# Substitutions in a minibinder against a CarD-like protein

The target is a CarD-like/TRCF RNAP-interacting domain-containing protein from Anaerolineaceae.

Target sequence: MSKTKEEKSSVMNKGSVNSKNKNDWVVHSYHGVSHIEGIDKKSLNGKEQTFFKMKTTELTYWLPVNSINASHIRKISSISILNKALVEIRKKPKTLGSDFRERKTIIQNGFSDGDIFVKAELIRDLNGRVAQHRDNIYEGKMLDDLKQQFAEEWAIANNCNQKEAQEILNRALITSESKLEMT

Starting binder sequence: DNDDSSIIIRLIQGDDDKSPGKIEIEMFNEKTDFVEIAEIDLSKYTKKERDKLIDRLKFRIFEHLEKYGSIDESGVDEKIKKVVKLIKEN

Predicted starting complex, target first:
Amino acid sequence: MSKTKEEKSSVMNKGSVNSKNKNDWVVHSYHGVSHIEGIDKKSLNGKEQTFFKMKTTELTYWLPVNSINASHIRKISSISILNKALVEIRKKPKTLGSDFRERKTIIQNGFSDGDIFVKAELIRDLNGRVAQHRDNIYEGKMLDDLKQQFAEEWAIANNCNQKEAQEILNRALITSESKLEMT
Amino acid sequence: DNDDSSIIIRLIQGDDDKSPGKIEIEMFNEKTDFVEIAEIDLSKYTKKERDKLIDRLKFRIFEHLEKYGSIDESGVDEKIKKVVKLIKEN
């Protein structure tokens, strides 16, 4: 009775990655959402050390095992925390200011801080600026990177695929942008 | 002054001369005990996709090294140019 319906397998075509055990994932402030692949020994500067082998969507990196609790490494946020971050993203964008060097510093600090709410507010505010000022390539690329990182974290925490996470984020940003048109 | 930091960039050849290789970037600062190794597998990227990869890597590596590596900016620019050249040529 239920065999044929269960065997309508779309597992290979769903686009969902089912290896999402939160304990295997961390967030690196710059490399983003990273999967702990295993442990390797490597010689660096004439000294052998033990590393976690880490993999992101774009690269592989090795993190010393003693650095897993460093300030630039954090756990995946809870669903509750990510939902609160999304509420912040829906709010009206705040100005980032008129001076590019000051905006660049704000963007750099938003990456290095590691706080999900700092990242969320930066995504919101930078999106608002890019929507109104499309002349800065650096800011556009940074926004894309921040959005990808948020969506990757959302996908792991909510056990959904990257495309679904991007759509949720993009809907929140559309809501945020609509508030710029209100007077 | 002691230069306690370094970026070492290596091309790791594939199993034969026709396969794209990997780029290994070793980053460390002895004064701050910063250590990180990154690897970029060029076989994952078409030449068109590499332009996007270069843009993202410039940001991530450059900003990471400035924040954690305490490395002089002019030296970082030369290392980034080397990474870009290796990505485009292999």

All structures and binding effects described here are predicted by computation, not measured in the laboratory.

## Candidate 1: E26D and E36S

The E26D/E36S variant's predicted affinity is far lower than that of the starting design, our first reference. In the reference binder, Glu26 rests against the target's Leu44, while Glu36 hydrogen-bonds to the target's His28 and His31. Shorter side chains may not reach these partners, but the variant cannot be placed reliably on the target, so its contacts offer no explanation.

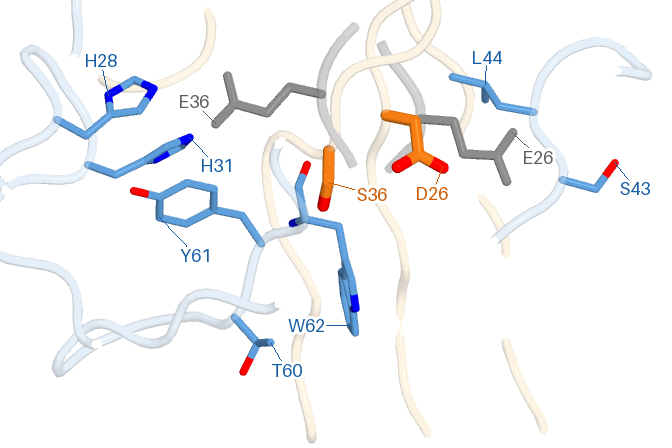
E26D and E36S overlaid on the earlier design's pose near target His28, His31 and Leu44, with old side chains gray, new ones orange and target residues blue. The close-ups each come from a single predicted structure, whose polar contacts are dashed; the text follows the consensus of the predictions, so the two can differ.

## Candidate 2: R10K and F28S

With R10K and F28S in place, predicted binding is stronger. Binder position 10 has no lasting target contact with either side chain. Phe28, on the second strand, lies against the target's Leu44 and Asn45, and serine gives up both. Neighboring contacts shift, but nothing clearly explains the gain. This candidate becomes the reference.

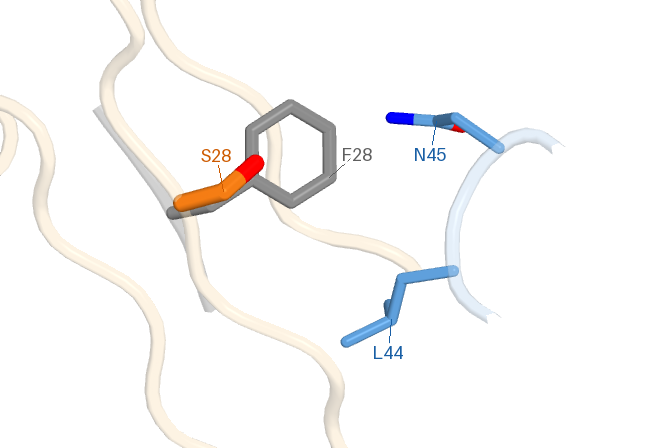
F28S beside target Leu44 and Asn45.

## Candidate 3: A38I

In the A38I variant, the binder's modelled hold is stronger. Ala38, on the third strand, only grazes the target's Thr60 and Tyr61, whereas isoleucine reaches His31 and Leu59. The larger hydrophobic side chain probably fills space that a methyl group leaves open. A38I is carried forward.

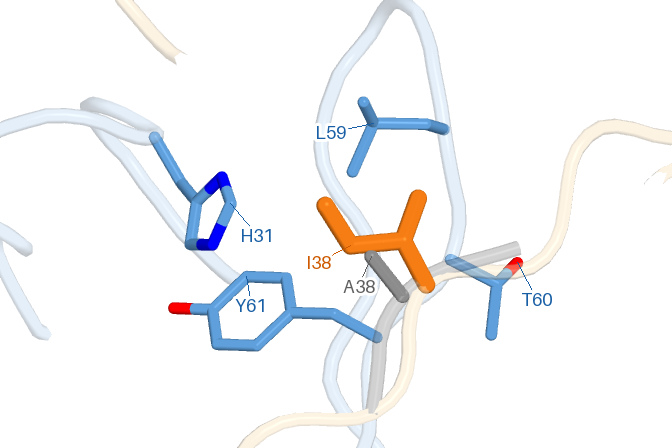
A38I among target His31, Leu59, Thr60 and Tyr61.

## Candidate 4: F59K and E63K

The F59K/E63K variant's affinity appears lower in the prediction. On the binder's first helix, Phe59 lies against the target's Tyr138, Lys141 and Met142, and Glu63 hydrogen-bonds to Gln108 and Tyr138. Lys63 instead leans on the target's Tyr30. Lys59 forms a salt bridge with target Asp145, while the binder's Arg60 loses its own bridge to that residue. The new ion pair thus seems only to replace an old one, at the cost of packing and hydrogen bonds. The reference stands.

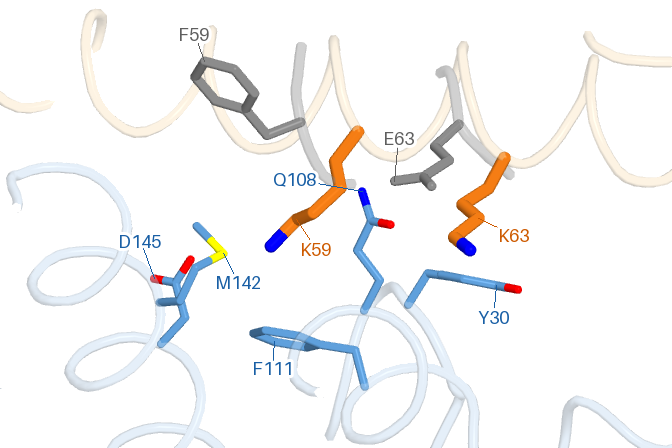
F59K and E63K near target Tyr30, Gln108, Met142 and Asp145, with the old binder overlaid on the new pose.

## Candidate 5: H64M and E66K

With H64M and E66K, binding is computed to be stronger. The binder's His64 sits against the target's His28 and Tyr30; methionine keeps both and adds His31, plausibly because its flexible chain fits among the rings. Position 66 makes no persistent contact before or after. This pair alone cannot apportion the credit, and both substitutions enter the reference.

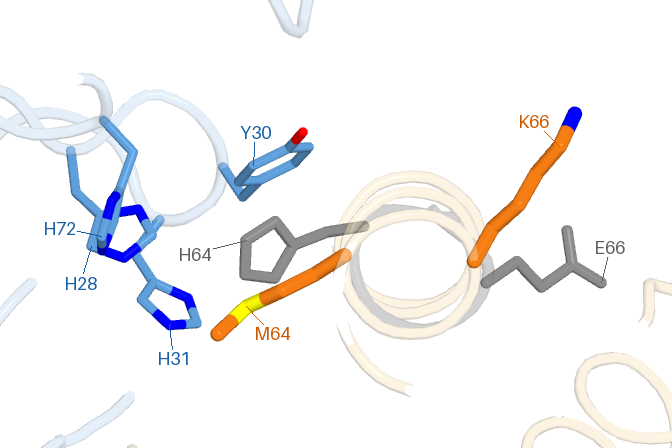
H64M and E66K, with target His28, Tyr30, His31 and His72.

## Candidate 6: E36T

In the E36T variant, the predicted hold is weaker. The binder's Glu36 hydrogen-bonds to the target's His28 and His31, while threonine merely brushes Trp62. Serine here was also part of a poor candidate, so the histidines probably need glutamate's reach and carboxylate. Glu36 stays.

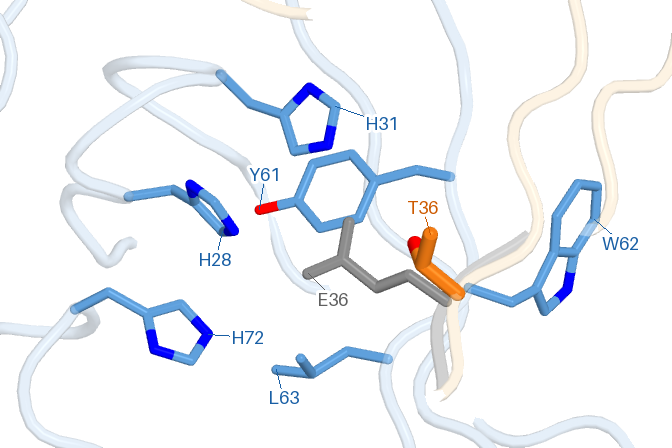
E36T near target His28, His31 and Trp62.

## Candidate 7: F59R

The F59R variant's computed affinity is lower than the reference's. Arginine preserves Phe59's contact with the target's Met142 but brings a positive charge close to Lys141. Like lysine before it, it pairs with target Asp145 while the binder's Arg60 loses that partner. Repulsion and competition for the aspartate are the likely costs, and Phe59 is kept.

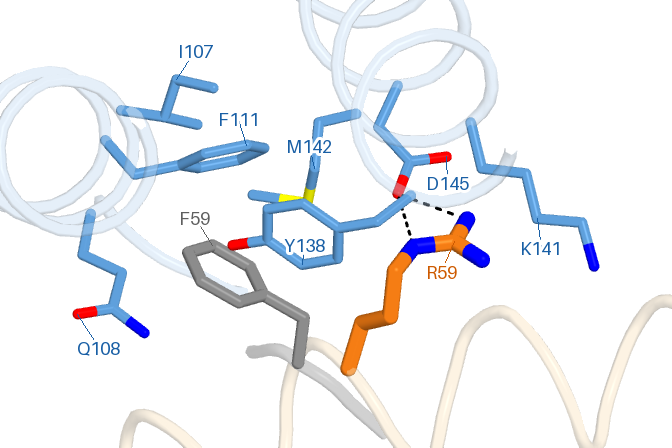
F59R beside target Lys141, Met142 and Asp145.

## Candidate 8: V35G and L53I

With V35G and L53I, modelled binding is weaker. The binder's Val35 nestles against the target's Leu44, Phe51 and Pro64, a hydrophobic patch that glycine hardly engages. Position 53 contacts target Glu58 as either leucine or isoleucine. Glycine, which also favors strands less than valine does, is the likelier cause, though it is not tested alone. Neither substitution is retained.

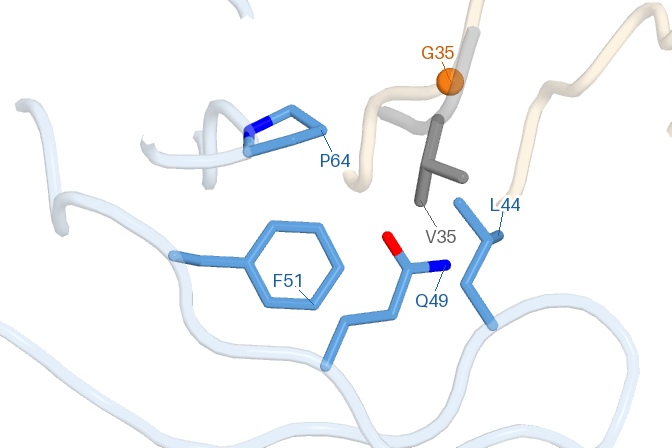
V35G beside target Leu44, Phe51 and Pro64.

## Candidate 9: I23V

In the I23V variant, the hold on the target is predicted to be essentially unchanged. Neither side chain at this position on the binder's second strand makes a stable target contact, which fits the neutral result. The reference keeps Ile23.

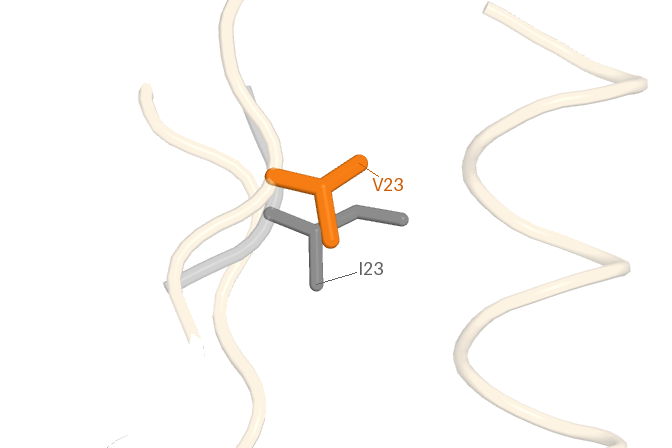
I23V, with no target residue close enough to be drawn.

## Candidate 10: Y45F and R56Q

The Y45F/R56Q variant's expected affinity is lower. The binder's Tyr45, in a loop, hydrogen-bonds to the backbone of target Glu58; phenylalanine lacks the hydroxyl and simply rests against that residue. On the binder's helix, Arg56 forms a salt bridge with target Asp145 and a hydrogen bond to Gln148, whereas neutral glutamine only touches Asp145. Either loss could matter, and the reference is unchanged.

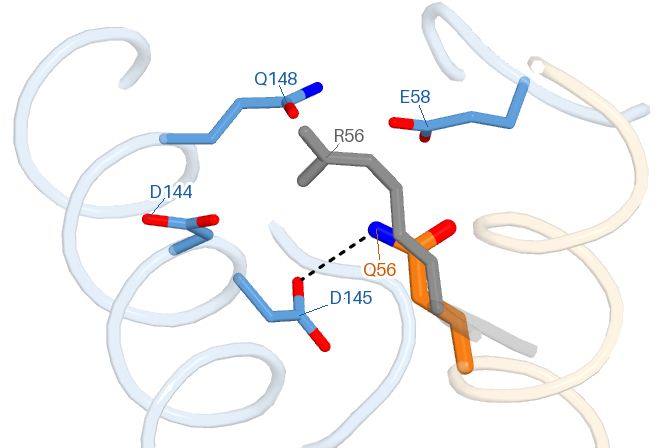
R56Q near target Glu58, Asp145 and Gln148.

## Candidate 11: I37Q and E39Y

With I37Q and E39Y, predicted binding is weaker. Binder positions 37 and 39 pair, backbone to backbone, with the target's Trp62 and Thr60, and that pairing survives. Gln37 hydrogen-bonds to target Lys42 but loses isoleucine's contact with Phe51. Tyr39 keeps glutamate's contact with Trp62 and adds packing on Thr60. A polar amide may suit the aromatic patch poorly, although the tyrosine could also be responsible. Both are dropped.

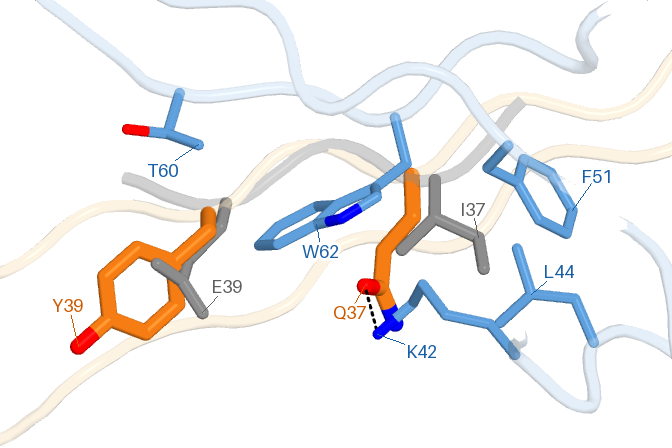
I37Q and E39Y against target Lys42, Phe51, Thr60 and Trp62.

## Candidate 12: E39Q and F59L

In the E39Q/F59L variant, the modelled hold is about the same. The binder's Gln39 reproduces glutamate's backbone bond to target Thr60 and its contact with Trp62, so the charge seems dispensable. Leu59 retains the target's Met142 and also meets Tyr138 and Lys141, suggesting that an aliphatic group can stand in for the ring. The reference stands.

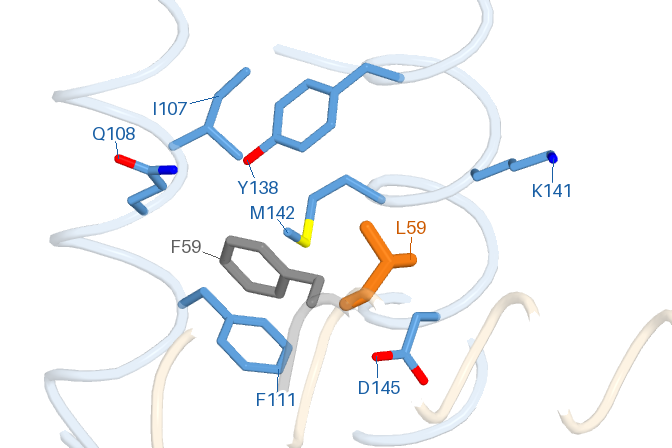
F59L near target Tyr138, Lys141 and Met142.

## Candidate 13: F59I and Y68I

The F59I/Y68I variant's predicted affinity roughly matches the reference's. The binder's Ile59 meets target Met142 as phenylalanine does. Ile68 keeps tyrosine's contact with target Tyr30 and reaches His72, which the binder's Phe34 no longer touches. Nonpolar packing appears sufficient at both positions, but neither substitution is adopted.

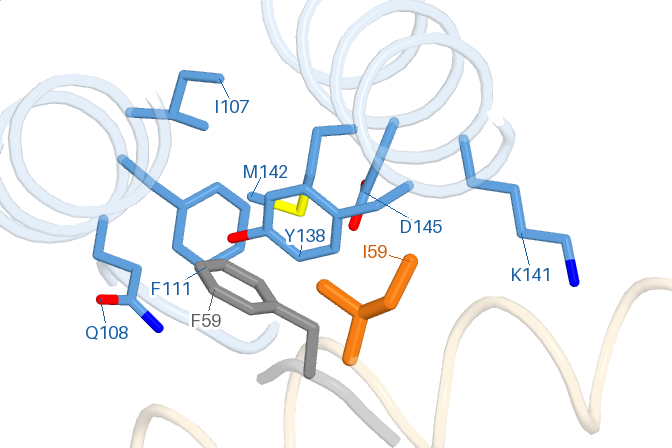
F59I among target Phe111, Tyr138 and Met142.

## Candidate 14: Y45L

With Y45L, computed binding is weaker. Leucine cannot make Tyr45's hydrogen bond to the backbone of target Glu58 and finds no lasting contact of its own. Phenylalanine lost the same bond in another weaker candidate, which points to the hydroxyl as important. Tyr45 stays.

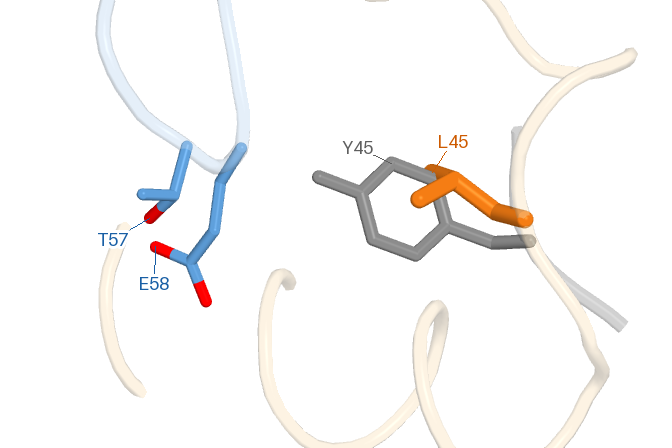
Y45L near target Thr57 and Glu58.

## Candidate 15: L57I and E63D

In the L57I/E63D variant, the expected hold is much the same. The binder's Ile57 lies against target Glu58 just as leucine does. Asp63, though shorter than glutamate, still contacts the target's Tyr30 and hydrogen-bonds to Gln108. These conservative substitutions preserve both the chemistry and the partners, and the reference remains.

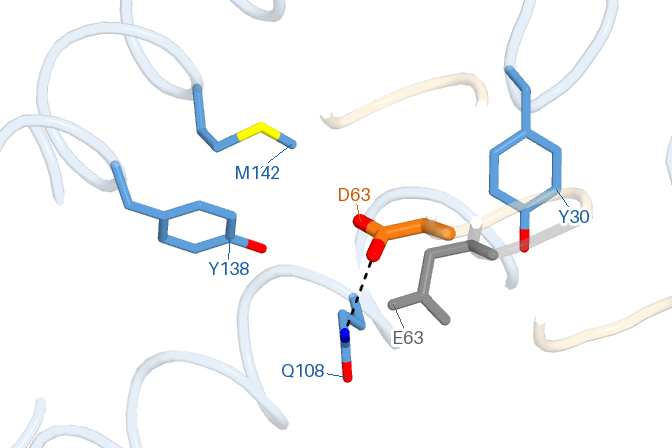
E63D beside target Tyr30 and Gln108.

## Candidate 16: D55G and F59H

The D55G/F59H variant's modelled affinity is about equal to the reference's. Glycine removes the salt bridge from the binder's Asp55 to the target's Lys141. His59 keeps phenylalanine's contact with target Met142, adds Phe111 and hydrogen-bonds to Asp145 without displacing the binder's Arg60. The effects may cancel, or both may be small. Neither substitution is carried forward.

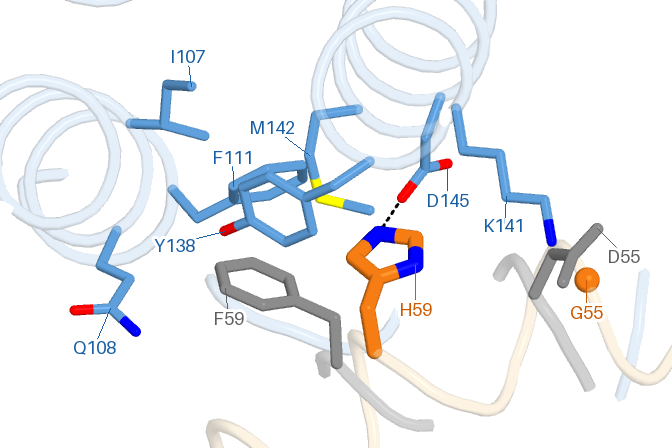
F59H and D55G near target Phe111, Lys141, Met142 and Asp145.

## Candidate 17: M64H

With M64H, binding is predicted to be weaker. The restored histidine hydrogen-bonds to the target's His28 and touches Tyr30 and His72, but lacks methionine's contact with His31. Because the binder's Lys66 remains, this isolates position 64 and supports a role for methionine in the earlier gain. Its packing seems worth more than the added hydrogen bond, and Met64 stays.

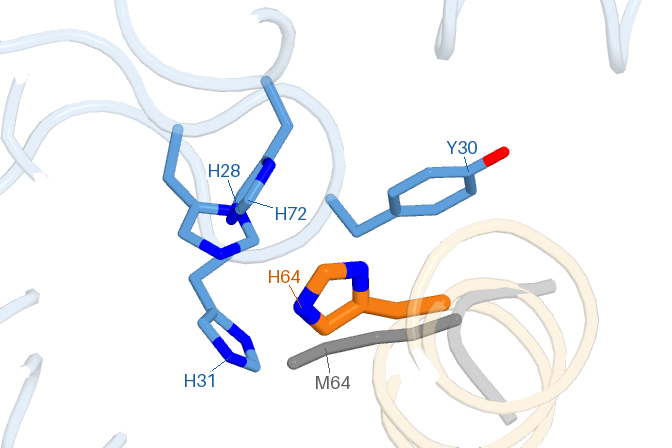
M64H among target His28, Tyr30, His31 and His72.

## The final design

The best design is candidate 5, carrying R10K, F28S, A38I, H64M and E66K. It is predicted to bind far better than the start, with a confidently modelled interface.

Final binder sequence: DNDDSSIIIKLIQGDDDKSPGKIEIEMSNEKTDFVEIIEIDLSKYTKKERDKLIDRLKFRIFEMLKKYGSIDESGVDEKIKKVVKLIKEN

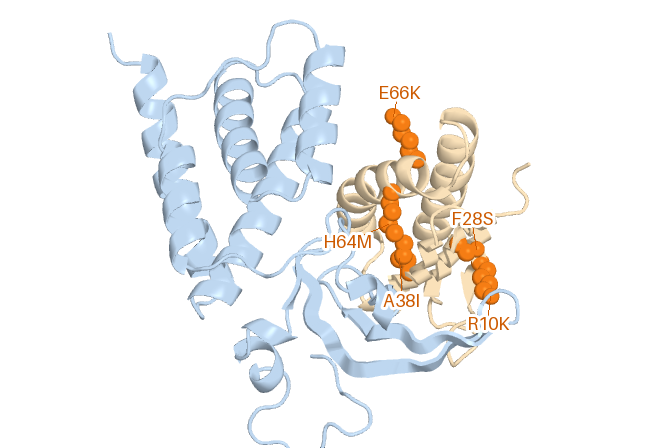
The final complex, with the target pale blue, the binder pale orange and side chains that differ from the start as orange spheres.

## What this target wants from a binder

The predictions favor a binder strand paired with the target's Thr60 and Trp62. Along it, they favor hydrophobic side chains at binder positions 35 and 37, facing target Phe51, and isoleucine at 38, against His31 and Leu59. Glutamate at 36 serves the target's His28 and His31, and tyrosine at 45 reaches the backbone of Glu58.

On the binder's helix, the favored designs keep Arg56 and Arg60 paired with target Asp145, an acidic residue at 63 for Gln108, and methionine at 64 against His28, Tyr30 and His31. Position 59, beside target Met142, appears to accept phenylalanine, leucine, isoleucine or histidine, though the alternatives were tried only alongside other substitutions.

The predictions argue against lysine or arginine at binder position 59, short side chains at 36, histidine at 64 and loss of the Tyr45 hydroxyl. Less certainly, since they come from paired substitutions, they also disfavor glycine at 35, glutamine at 37 or 56, and lysine at 63.